The target here is the ACT domain-containing protein from an unclassified member of the Klosneuvirinae.

Target sequence: MEKPIVKRREQYSFKTDQNTLVDIFQQFAVNSPKVNIVAVVSKYKNPCVSVILVVGPDENDSPVINKIAENIFDNYNIFYAKNTILDVLNIQVITDTPGAYLAFYKPLVQNGIKVLNSYLGEAAAGQVLSAFFDVGACSLNEAEKILEKVS

Starting binder, a 73-residue minibinder: SNVKSLSAKVERDDDNIYLAEMYPNIDGEDLDVEFYWFDGEVEHHYKGLTITVTKKDGIIRIKLDGKEVVIEL

Folding the sequences together gives this model.
Amino acid sequence: MEKPIVKRREQYSFKTDQNTLVDIFQQFAVNSPKVNIVAVVSKYKNPCVSVILVVGPDENDSPVINKIAENIFDNYNIFYAKNTILDVLNIQVITDTPGAYLAFYKPLVQNGIKVLNSYLGEAAAGQVLSAFFDVGACSLNEAEKILEKVS
Amino acid sequence: SNVKSLSAKVERDDDNIYLAEMYPNIDGEDLDVEFYWFDGEVEHHYKGLTITVTKKDGIIRIKLDGKEVVIEL
Repeated sequence: MEKPIVKRREQYSFKTDQNTLVDIFQQFAVNSPKVNIVAVVSKYKNPCVSVILVVGPDENDSPVINKIAENIFDNYNIFYAKNTILDVLNIQVITDTPGAYLAFYKPLVQNGIKVLNSYLGEAAAGQVLSAFFDVGACSLNEAEKILEKVS
Repeated sequence: SNVKSLSAKVERDDDNIYLAEMYPNIDGEDLDVEFYWFDGEVEHHYKGLTITVTKKDGIIRIKLDGKEVVIEL
């Protein structure tokens, strides 16, 4: 079956300084269970970094792992946003490799879905390429259906 | 944590994208928090506190620990 697998994940967004971000990621790595970073985007603007982050097991949302990450954020006094986004698994097995991301992004745009944030991440032992789409809560159901129909 | 004050402003950045600027005072510390969100609801978290931002019927409500800012669009 070459149907896309679309899942819901939690996205974290926050600002901090680079040294604090290092400390947070070190805590992710040493925790038991460890907090895997599924995707991270950071943008430096002195003296802060803006971070967008997805954590957990590579292929599935994990409320347990999410809560561990949230507790670590709290210990470092991080002011963070949390919202539900769409995770399209295995995008390269669905479409031509050079156009895999576009195959999902294009129909969202053509259907009037605005994408506030989008990025790629690896999952499942490097054999899975995920595309993440932050479309907002009101567009989640419509965007999910659009993404699931990509062939 | 003790929330001493909350003020905020919101402006429309696109059809259904909003920019919120929030200024809570928590335990005597003045914070300046800026984020974009889509229509509906979003949560921000700090030291176990939750700031909830919602839009319903043309009214934006920002809630934190019993304090509320109401903005009419």

Everything below, structures and outcomes alike, is computed by a structure prediction model, and no experiment has tested any of it.

The first mutant is Ile17→Val/Tyr46→Trp/Ile51→Val. In the starting design, the first baseline, Ile17 on strand 2 only grazes target Lys114. Tyr46 on strand 4 packs against target Asn77 and Phe79, and Ile51 on strand 5 also rests on Phe79. The mutant is a poorer predicted binder, so the baseline stays. Its placement on the target is too uncertain to read new contacts. Valine is smaller than isoleucine and may cover less of Phe79, but the three changes can't be separated.

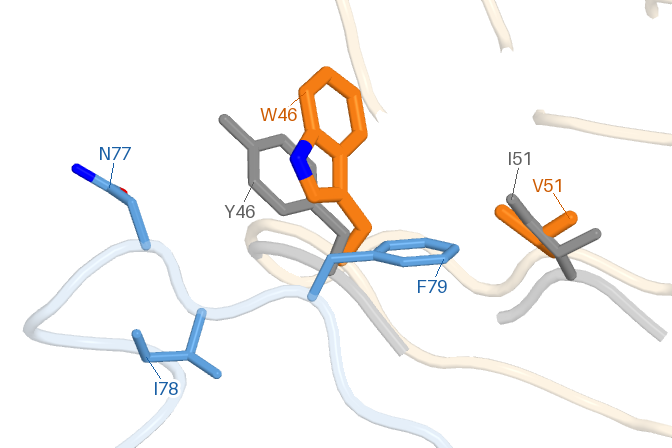
Tyr46→Trp and Ile51→Val near target Asn77, Ile78 and Phe79, with old side chains in gray, new ones in orange and the target in blue. These views use one predicted model apiece and draw its polar contacts as dashes; the text counts only contacts that most of the models share.

Next is Asp14→Thr/Phe38→Tyr/Asp39→Ala. Asp14 on strand 1 sits at the edge of target Lys114, and Asp39, in a loop, just reaches target Cys138. Phe38 on strand 3 covers much more: target Lys114, Leu116, Asp134, Val135 and Gly136. This combination is computed to be unfavorable, and the baseline is kept. No reliable pose emerges. One plausible factor is the loss of Asp14's negative charge near a lysine, though any of the three could be responsible.

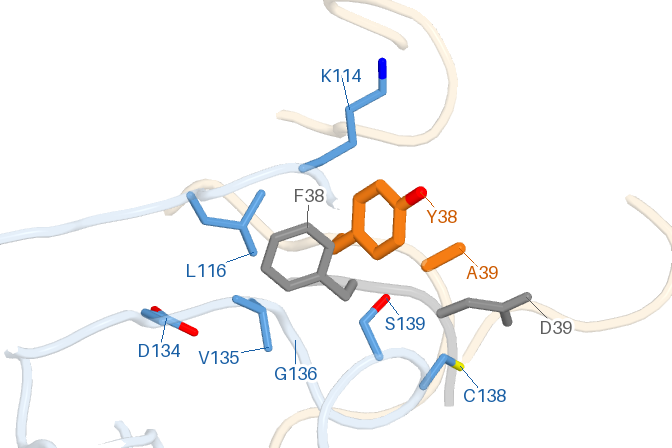
Phe38→Tyr and Asp39→Ala, with target Lys114, Leu116, Asp134, Val135, Gly136, Cys138 and Ser139.

Tyr46→Met/Ile51→Arg returns to the two residues that rest on target Phe79, Tyr46 also touching Asn77. The mutant is inferior by the score and is not carried forward. Its binding mode can't be predicted with confidence either. Arginine probably suits position 51 badly, since it brings a positive charge to a greasy contact, but the methionine may share the blame.

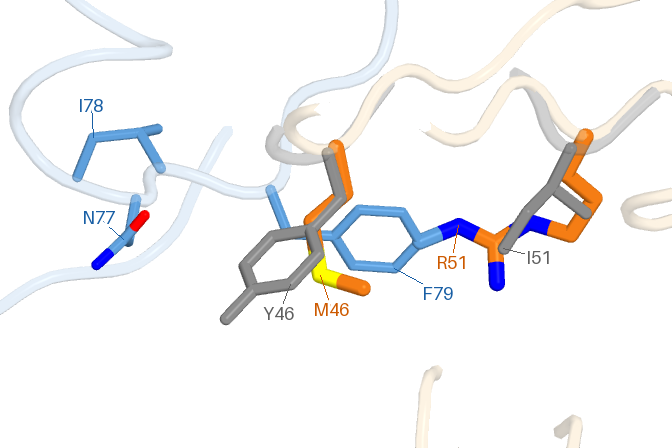
Tyr46→Met and Ile51→Arg beside target Asn77, Ile78 and Phe79.

His45→Phe is a single change on strand 4. His45 packs on target Tyr80 and also pairs with it through a hydrogen bond between the two backbones. The outcome is essentially level with the baseline, which stays. Phe45 keeps both interactions and adds packing on target Lys82. That makes sense if a flat aromatic ring is what matters against Tyr80, since both residues have one.

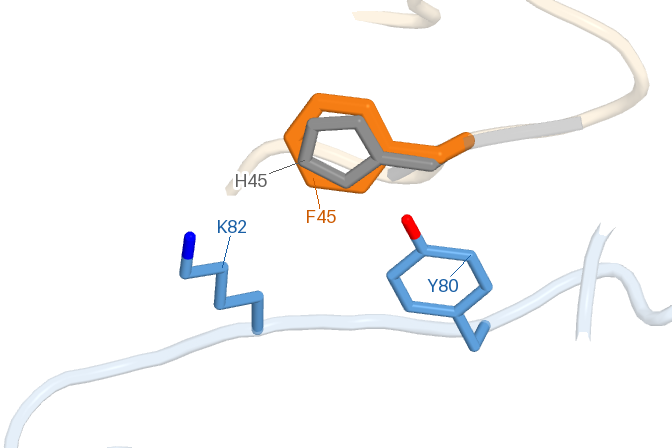
His45→Phe, shown with target Tyr80 and Lys82.

His45→Asn tests the same position, with the same packing and backbone pairing to target Tyr80 at stake. This mutant is a poorer predicted binder, and the baseline stands. The model no longer settles on a dependable pose. Asparagine is smaller and has no ring to lay against the tyrosine, which is a likely reason.

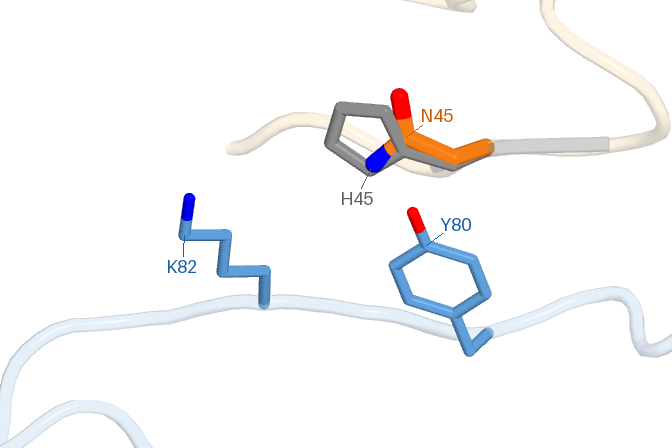
His45→Asn, shown with target Tyr80 and Lys82.

Leu31→Glu/Phe38→Leu/His45→Met changes three contact residues at once. Leu31 on strand 3 packs on target Phe79, Phe38 spans the patch from Lys114 and Leu116 to Asp134, Val135 and Gly136, and His45 sits on Tyr80. Together the changes are computed to be unfavorable, so the baseline is unchanged. The new contacts can't be trusted. Glutamate would put a charge against the Phe79 ring, a probable handicap, but nothing here isolates it.

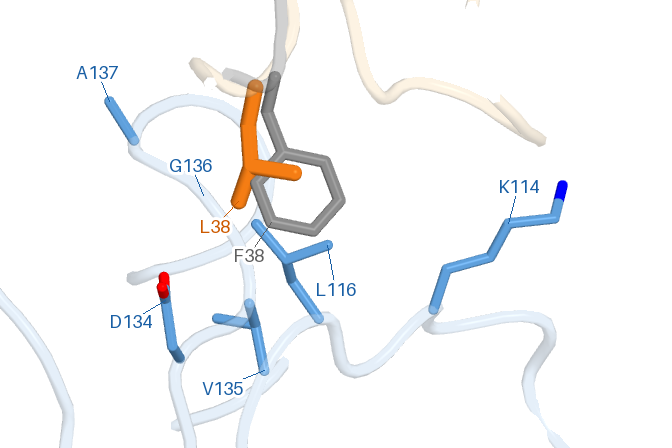
Phe38→Leu, with the mutant laid onto the earlier design's pose, near target Lys114, Leu116, Asp134, Val135, Gly136 and Ala137.

Pro24→Gln is on strand 2, where the proline lightly touches target Phe79. By the score, this mutant and the baseline are about equal, and the baseline is retained. Gln24 has no lasting contact with the target, and Phe38 loses its packing on Lys114, Val135 and Gly136. The contacts don't explain why those losses leave the prediction level.

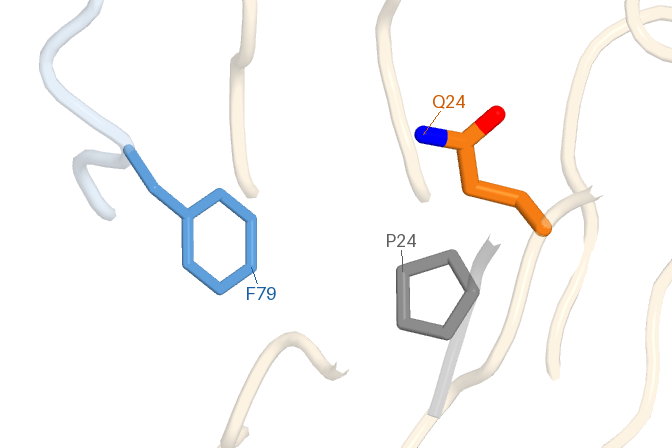
Pro24→Gln near target Phe79.

Glu43→Tyr, on strand 4, replaces a residue whose listed contact is a backbone-to-backbone hydrogen bond with target Lys82. The mutant is inferior by the score and is dropped. Its pose is not predicted confidently. Tyrosine has a backbone too, so the old contact doesn't explain the result. Losing a negative charge close to a lysine might.

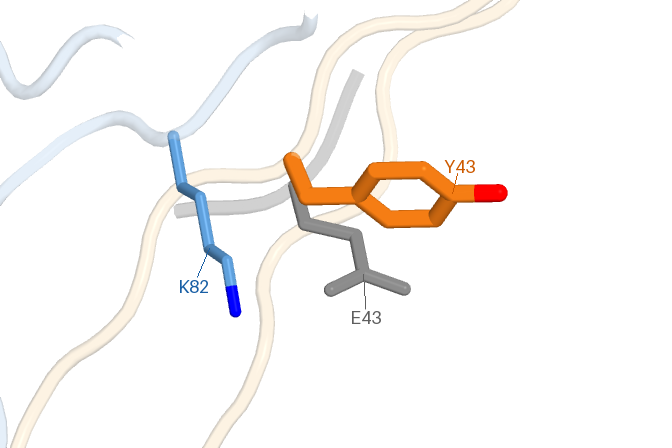
Glu43→Tyr beside target Lys82.

Asp14→Glu keeps the negative charge on strand 1 but lengthens the side chain. Asp14 makes only marginal contact with target Lys114 in this baseline. The change is computed to be neutral, or close to it, and the baseline stays. Glu14 holds no steady contact with the target. With the charge preserved and so little contact to lose, a small effect is reasonable.

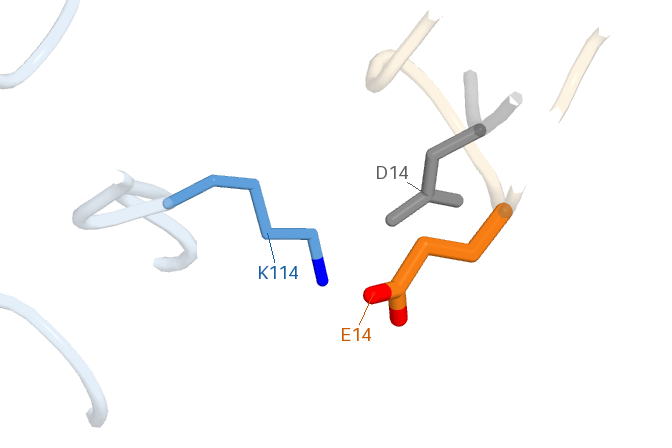
Asp14→Glu near target Lys114.

Asp15→Phe/Tyr46→Asp swaps a charged residue for an aromatic one and an aromatic for a charged one. Asp15, in a loop, forms a salt bridge with target Lys114, while Tyr46 packs on Asn77 and Phe79. The pair makes a poorer predicted binder, and the baseline remains. No trustworthy pose is available. Phenylalanine cannot form that salt bridge, which probably hurts, though the change at 46 may hurt as well.

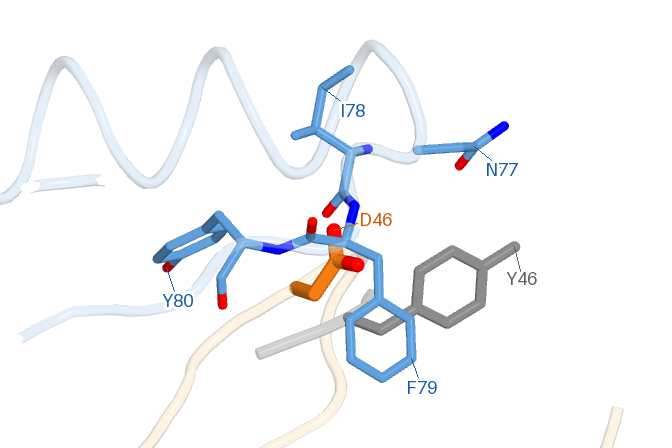
Tyr46→Asp, with the mutant laid onto the earlier design's pose, near target Asn77, Ile78, Phe79 and Tyr80.

Glu34→Asp/His45→Val/Tyr46→Ala combines a mild change on strand 3 with two on strand 4. Glu34 just reaches target Lys15, His45 packs on and pairs with Tyr80, and Tyr46 covers Asn77 and Phe79. The result is computed to be unfavorable, leaving the baseline in place. The model gives no firm placement. Two rings are lost from the interface together, a likely cause that can't be assigned to either one.

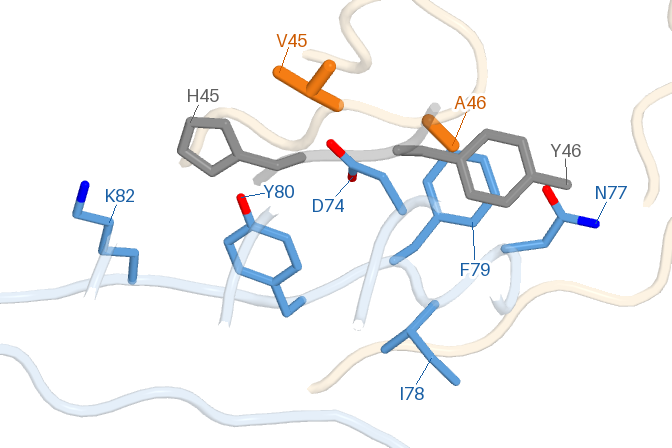
His45→Val and Tyr46→Ala, with target Asp74, Asn77, Ile78, Phe79, Tyr80 and Lys82.

Phe38→Met/Val42→Ile modifies the broad contact on strand 3 and a neighbor on strand 4. Phe38 packs on target Lys114, Leu116, Asp134, Val135 and Gly136, while Val42 only skims Lys82. This mutant is far superior by the score and becomes the new baseline. Met38 keeps every one of those contacts except Asp134, and Ile42 now packs on Ala81 and Asn83. The slightly larger isoleucine may account for the added contact, but the gain belongs to the pair.

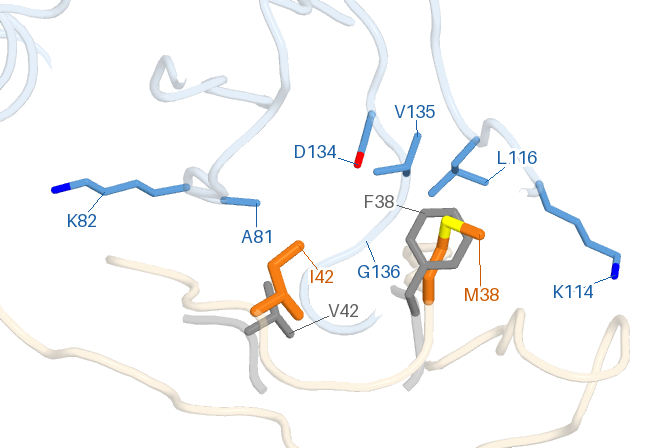
Phe38→Met and Val42→Ile, with target Ala81, Lys82, Lys114, Leu116, Asp134, Val135 and Gly136.

Ile17→Val/Asp32→Ser/Val70→Ile builds on that design. Ile17 now packs on target Lys114, whereas Asp32 on strand 3 and Val70 on strand 7 have no steady target contact. The mutant is a better predicted binder and takes over as the baseline. Val17 only grazes Lys114 and Leu116, Ser32 skims Phe79, and Met22 lets go of Phe79. Asn16, however, gains a hydrogen bond to Lys114, which may help. The three changes remain unseparated.

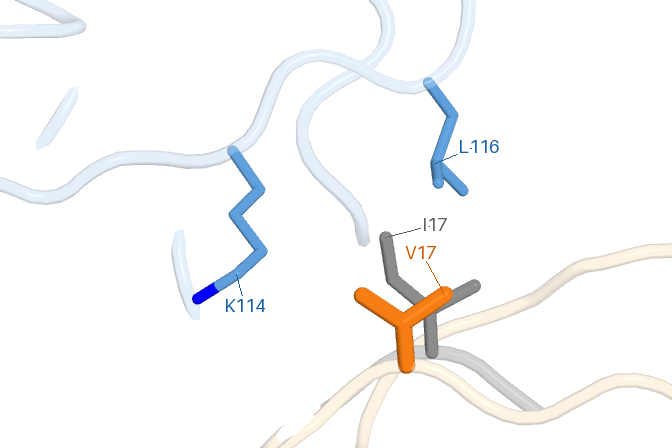
Ile17→Val near target Lys114 and Leu116.

Asp14→Glu/Gly40→Ser/Lys47→Glu comes next. In the current baseline Asp14 packs on target Lys114 and forms a salt bridge with it, Gly40 lightly meets Cys138, and Lys47 packs on Asn77. The combination is computed to be strongly unfavorable, so the baseline holds. Its pose is unreliable. Reversing the charge at 47, with the acidic target residue Asp74 nearby, is one possible reason, but the trial can't single it out.

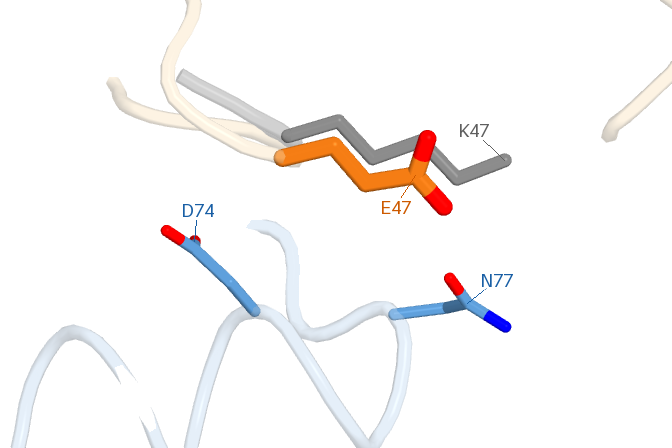
Lys47→Glu beside target Asp74 and Asn77.

Asp39→Leu is a single loop change, at a residue that touches target Ala137 and Cys138 only slightly. It is a far poorer predicted binder, and the baseline is kept. Leu39 makes similarly slight contact with Gly136 and Ala137, but Asp14 no longer packs on Lys114 and Asn16 loses its hydrogen bond there. Those losses around Lys114 are the likeliest explanation.

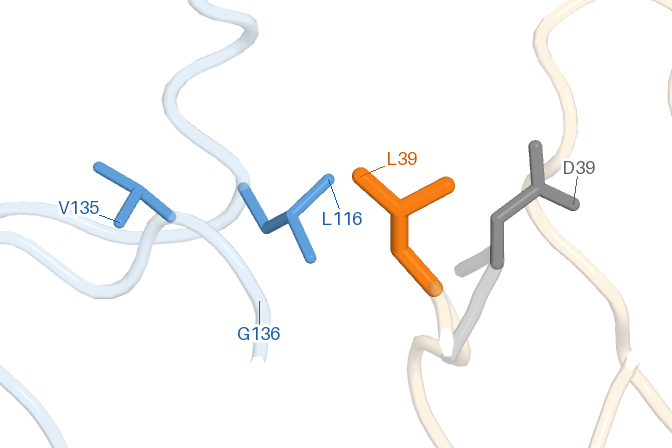
Asp39→Leu, with the old binder laid onto the new pose, near target Leu116, Val135 and Gly136.

Asn2→Thr lies in a loop near the start of the chain, with no steady contact to the target. The mutant is superior by the score and becomes the baseline. Thr2 doesn't touch the target either, so the contacts offer no explanation.

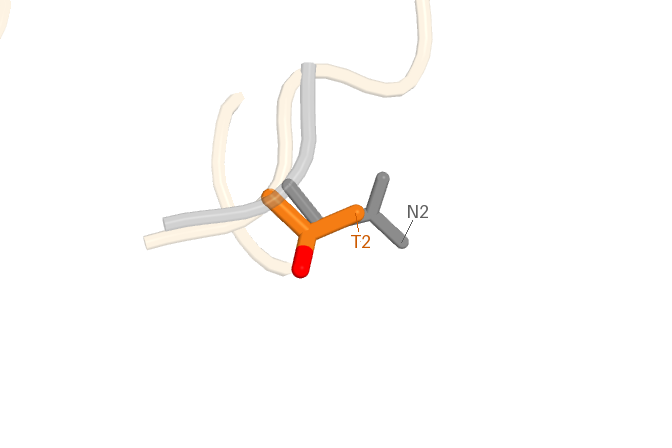
Asn2→Thr, with no target residue close enough to be drawn.

Leu64→Ala, on strand 6, also changes a residue away from the target. It is computed to be favorable and is carried forward. Ala64 makes no steady target contact, and once again the interface doesn't say why the prediction improves.

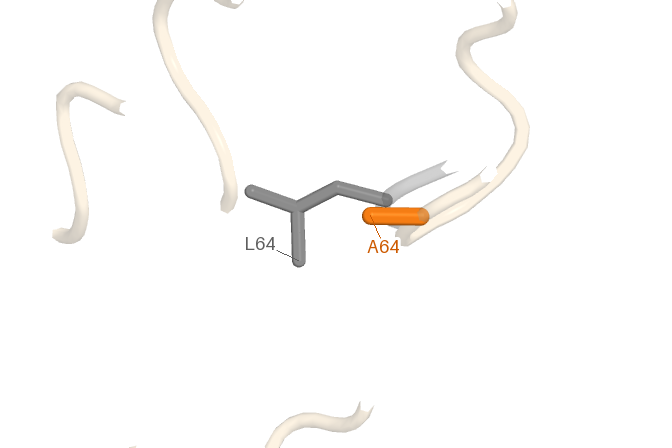
Leu64→Ala, with no target residue close enough to be drawn.

Met38→Ala/Asp39→Leu changes two adjacent residues. Met38 packs on target Lys114, Leu116, Val135 and Gly136, and Asp39 packs on Cys138. The mutant is a far poorer predicted binder, and the baseline survives. Ala38 only brushes Leu116 and Gly136, while Leu39 pairs with Ala137 through the backbone. Met22 and Tyr36 gain contacts, but Asn16 loses its hydrogen bond to Lys114, and Pro24 and Leu31 come off Phe79. Alanine is probably too small to fill methionine's place, although Asp39→Leu was already strongly unfavorable alone.

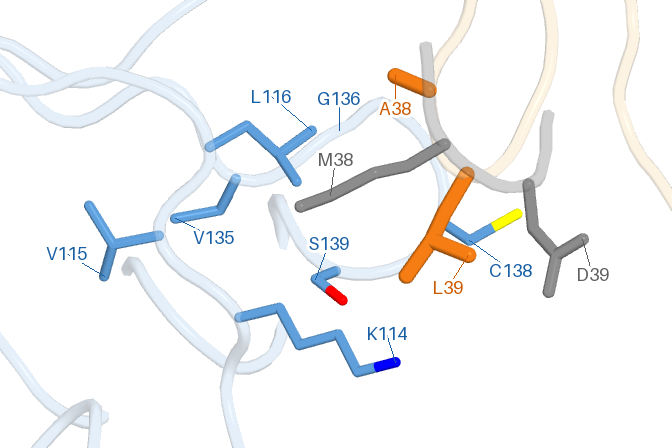
Met38→Ala and Asp39→Leu, with target Lys114, Val115, Leu116, Val135, Gly136, Cys138 and Ser139.

The overall best is therefore the Leu64→Ala mutant with all the changes accumulated before it, predicted to be far better than the start.

Final binder: STVKSLSAKVERDDDNVYLAEMYPNIDGEDLSVEFYWMDGEIEHHYKGLTITVTKKDGIIRIKADGKEVIIEL

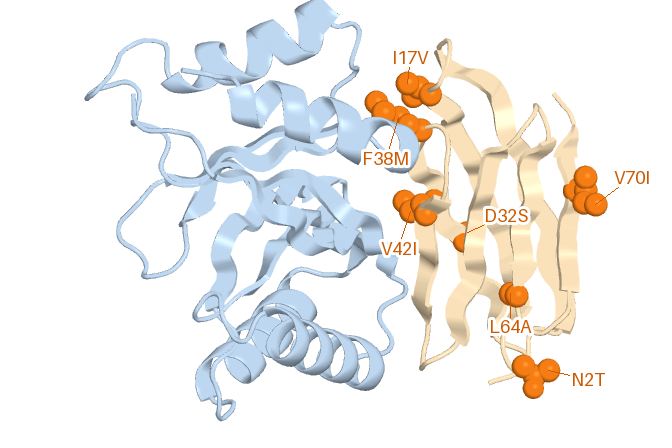
The whole final complex, with the target in pale blue, the binder in pale orange and the side chains that differ from the start as orange spheres.

So what does this target want? The predictions favor a greasy and aromatic face on strands 3 to 5. Leu31, Val33, His44, Tyr46 and Ile51 gather around target Phe79, so keep charges away from 31 and 51. Every replacement tried at Tyr46 (Trp, Met, Asp, Ala) ended up in a poorer mutant, though always alongside other changes. At 45, use an aromatic ring: His and Phe score alike, and Asn is worse. At 38, a long, flexible, greasy side chain such as Met looks best, paired with Ile at 42; Tyr, Leu and Ala appear only in losing combinations.

Around target Lys114, keep the acids at 14 and 15 and the hydrogen bond from Asn16. Keep Asp39 too, since leucine there is strongly unfavorable by itself. Glu43 is preferable to Tyr, and Lys47 is safer left alone, though its charge reversal was only tried with other changes. Finally, positions 2 and 64 show that changes away from the interface can improve the prediction for reasons the contacts don't reveal.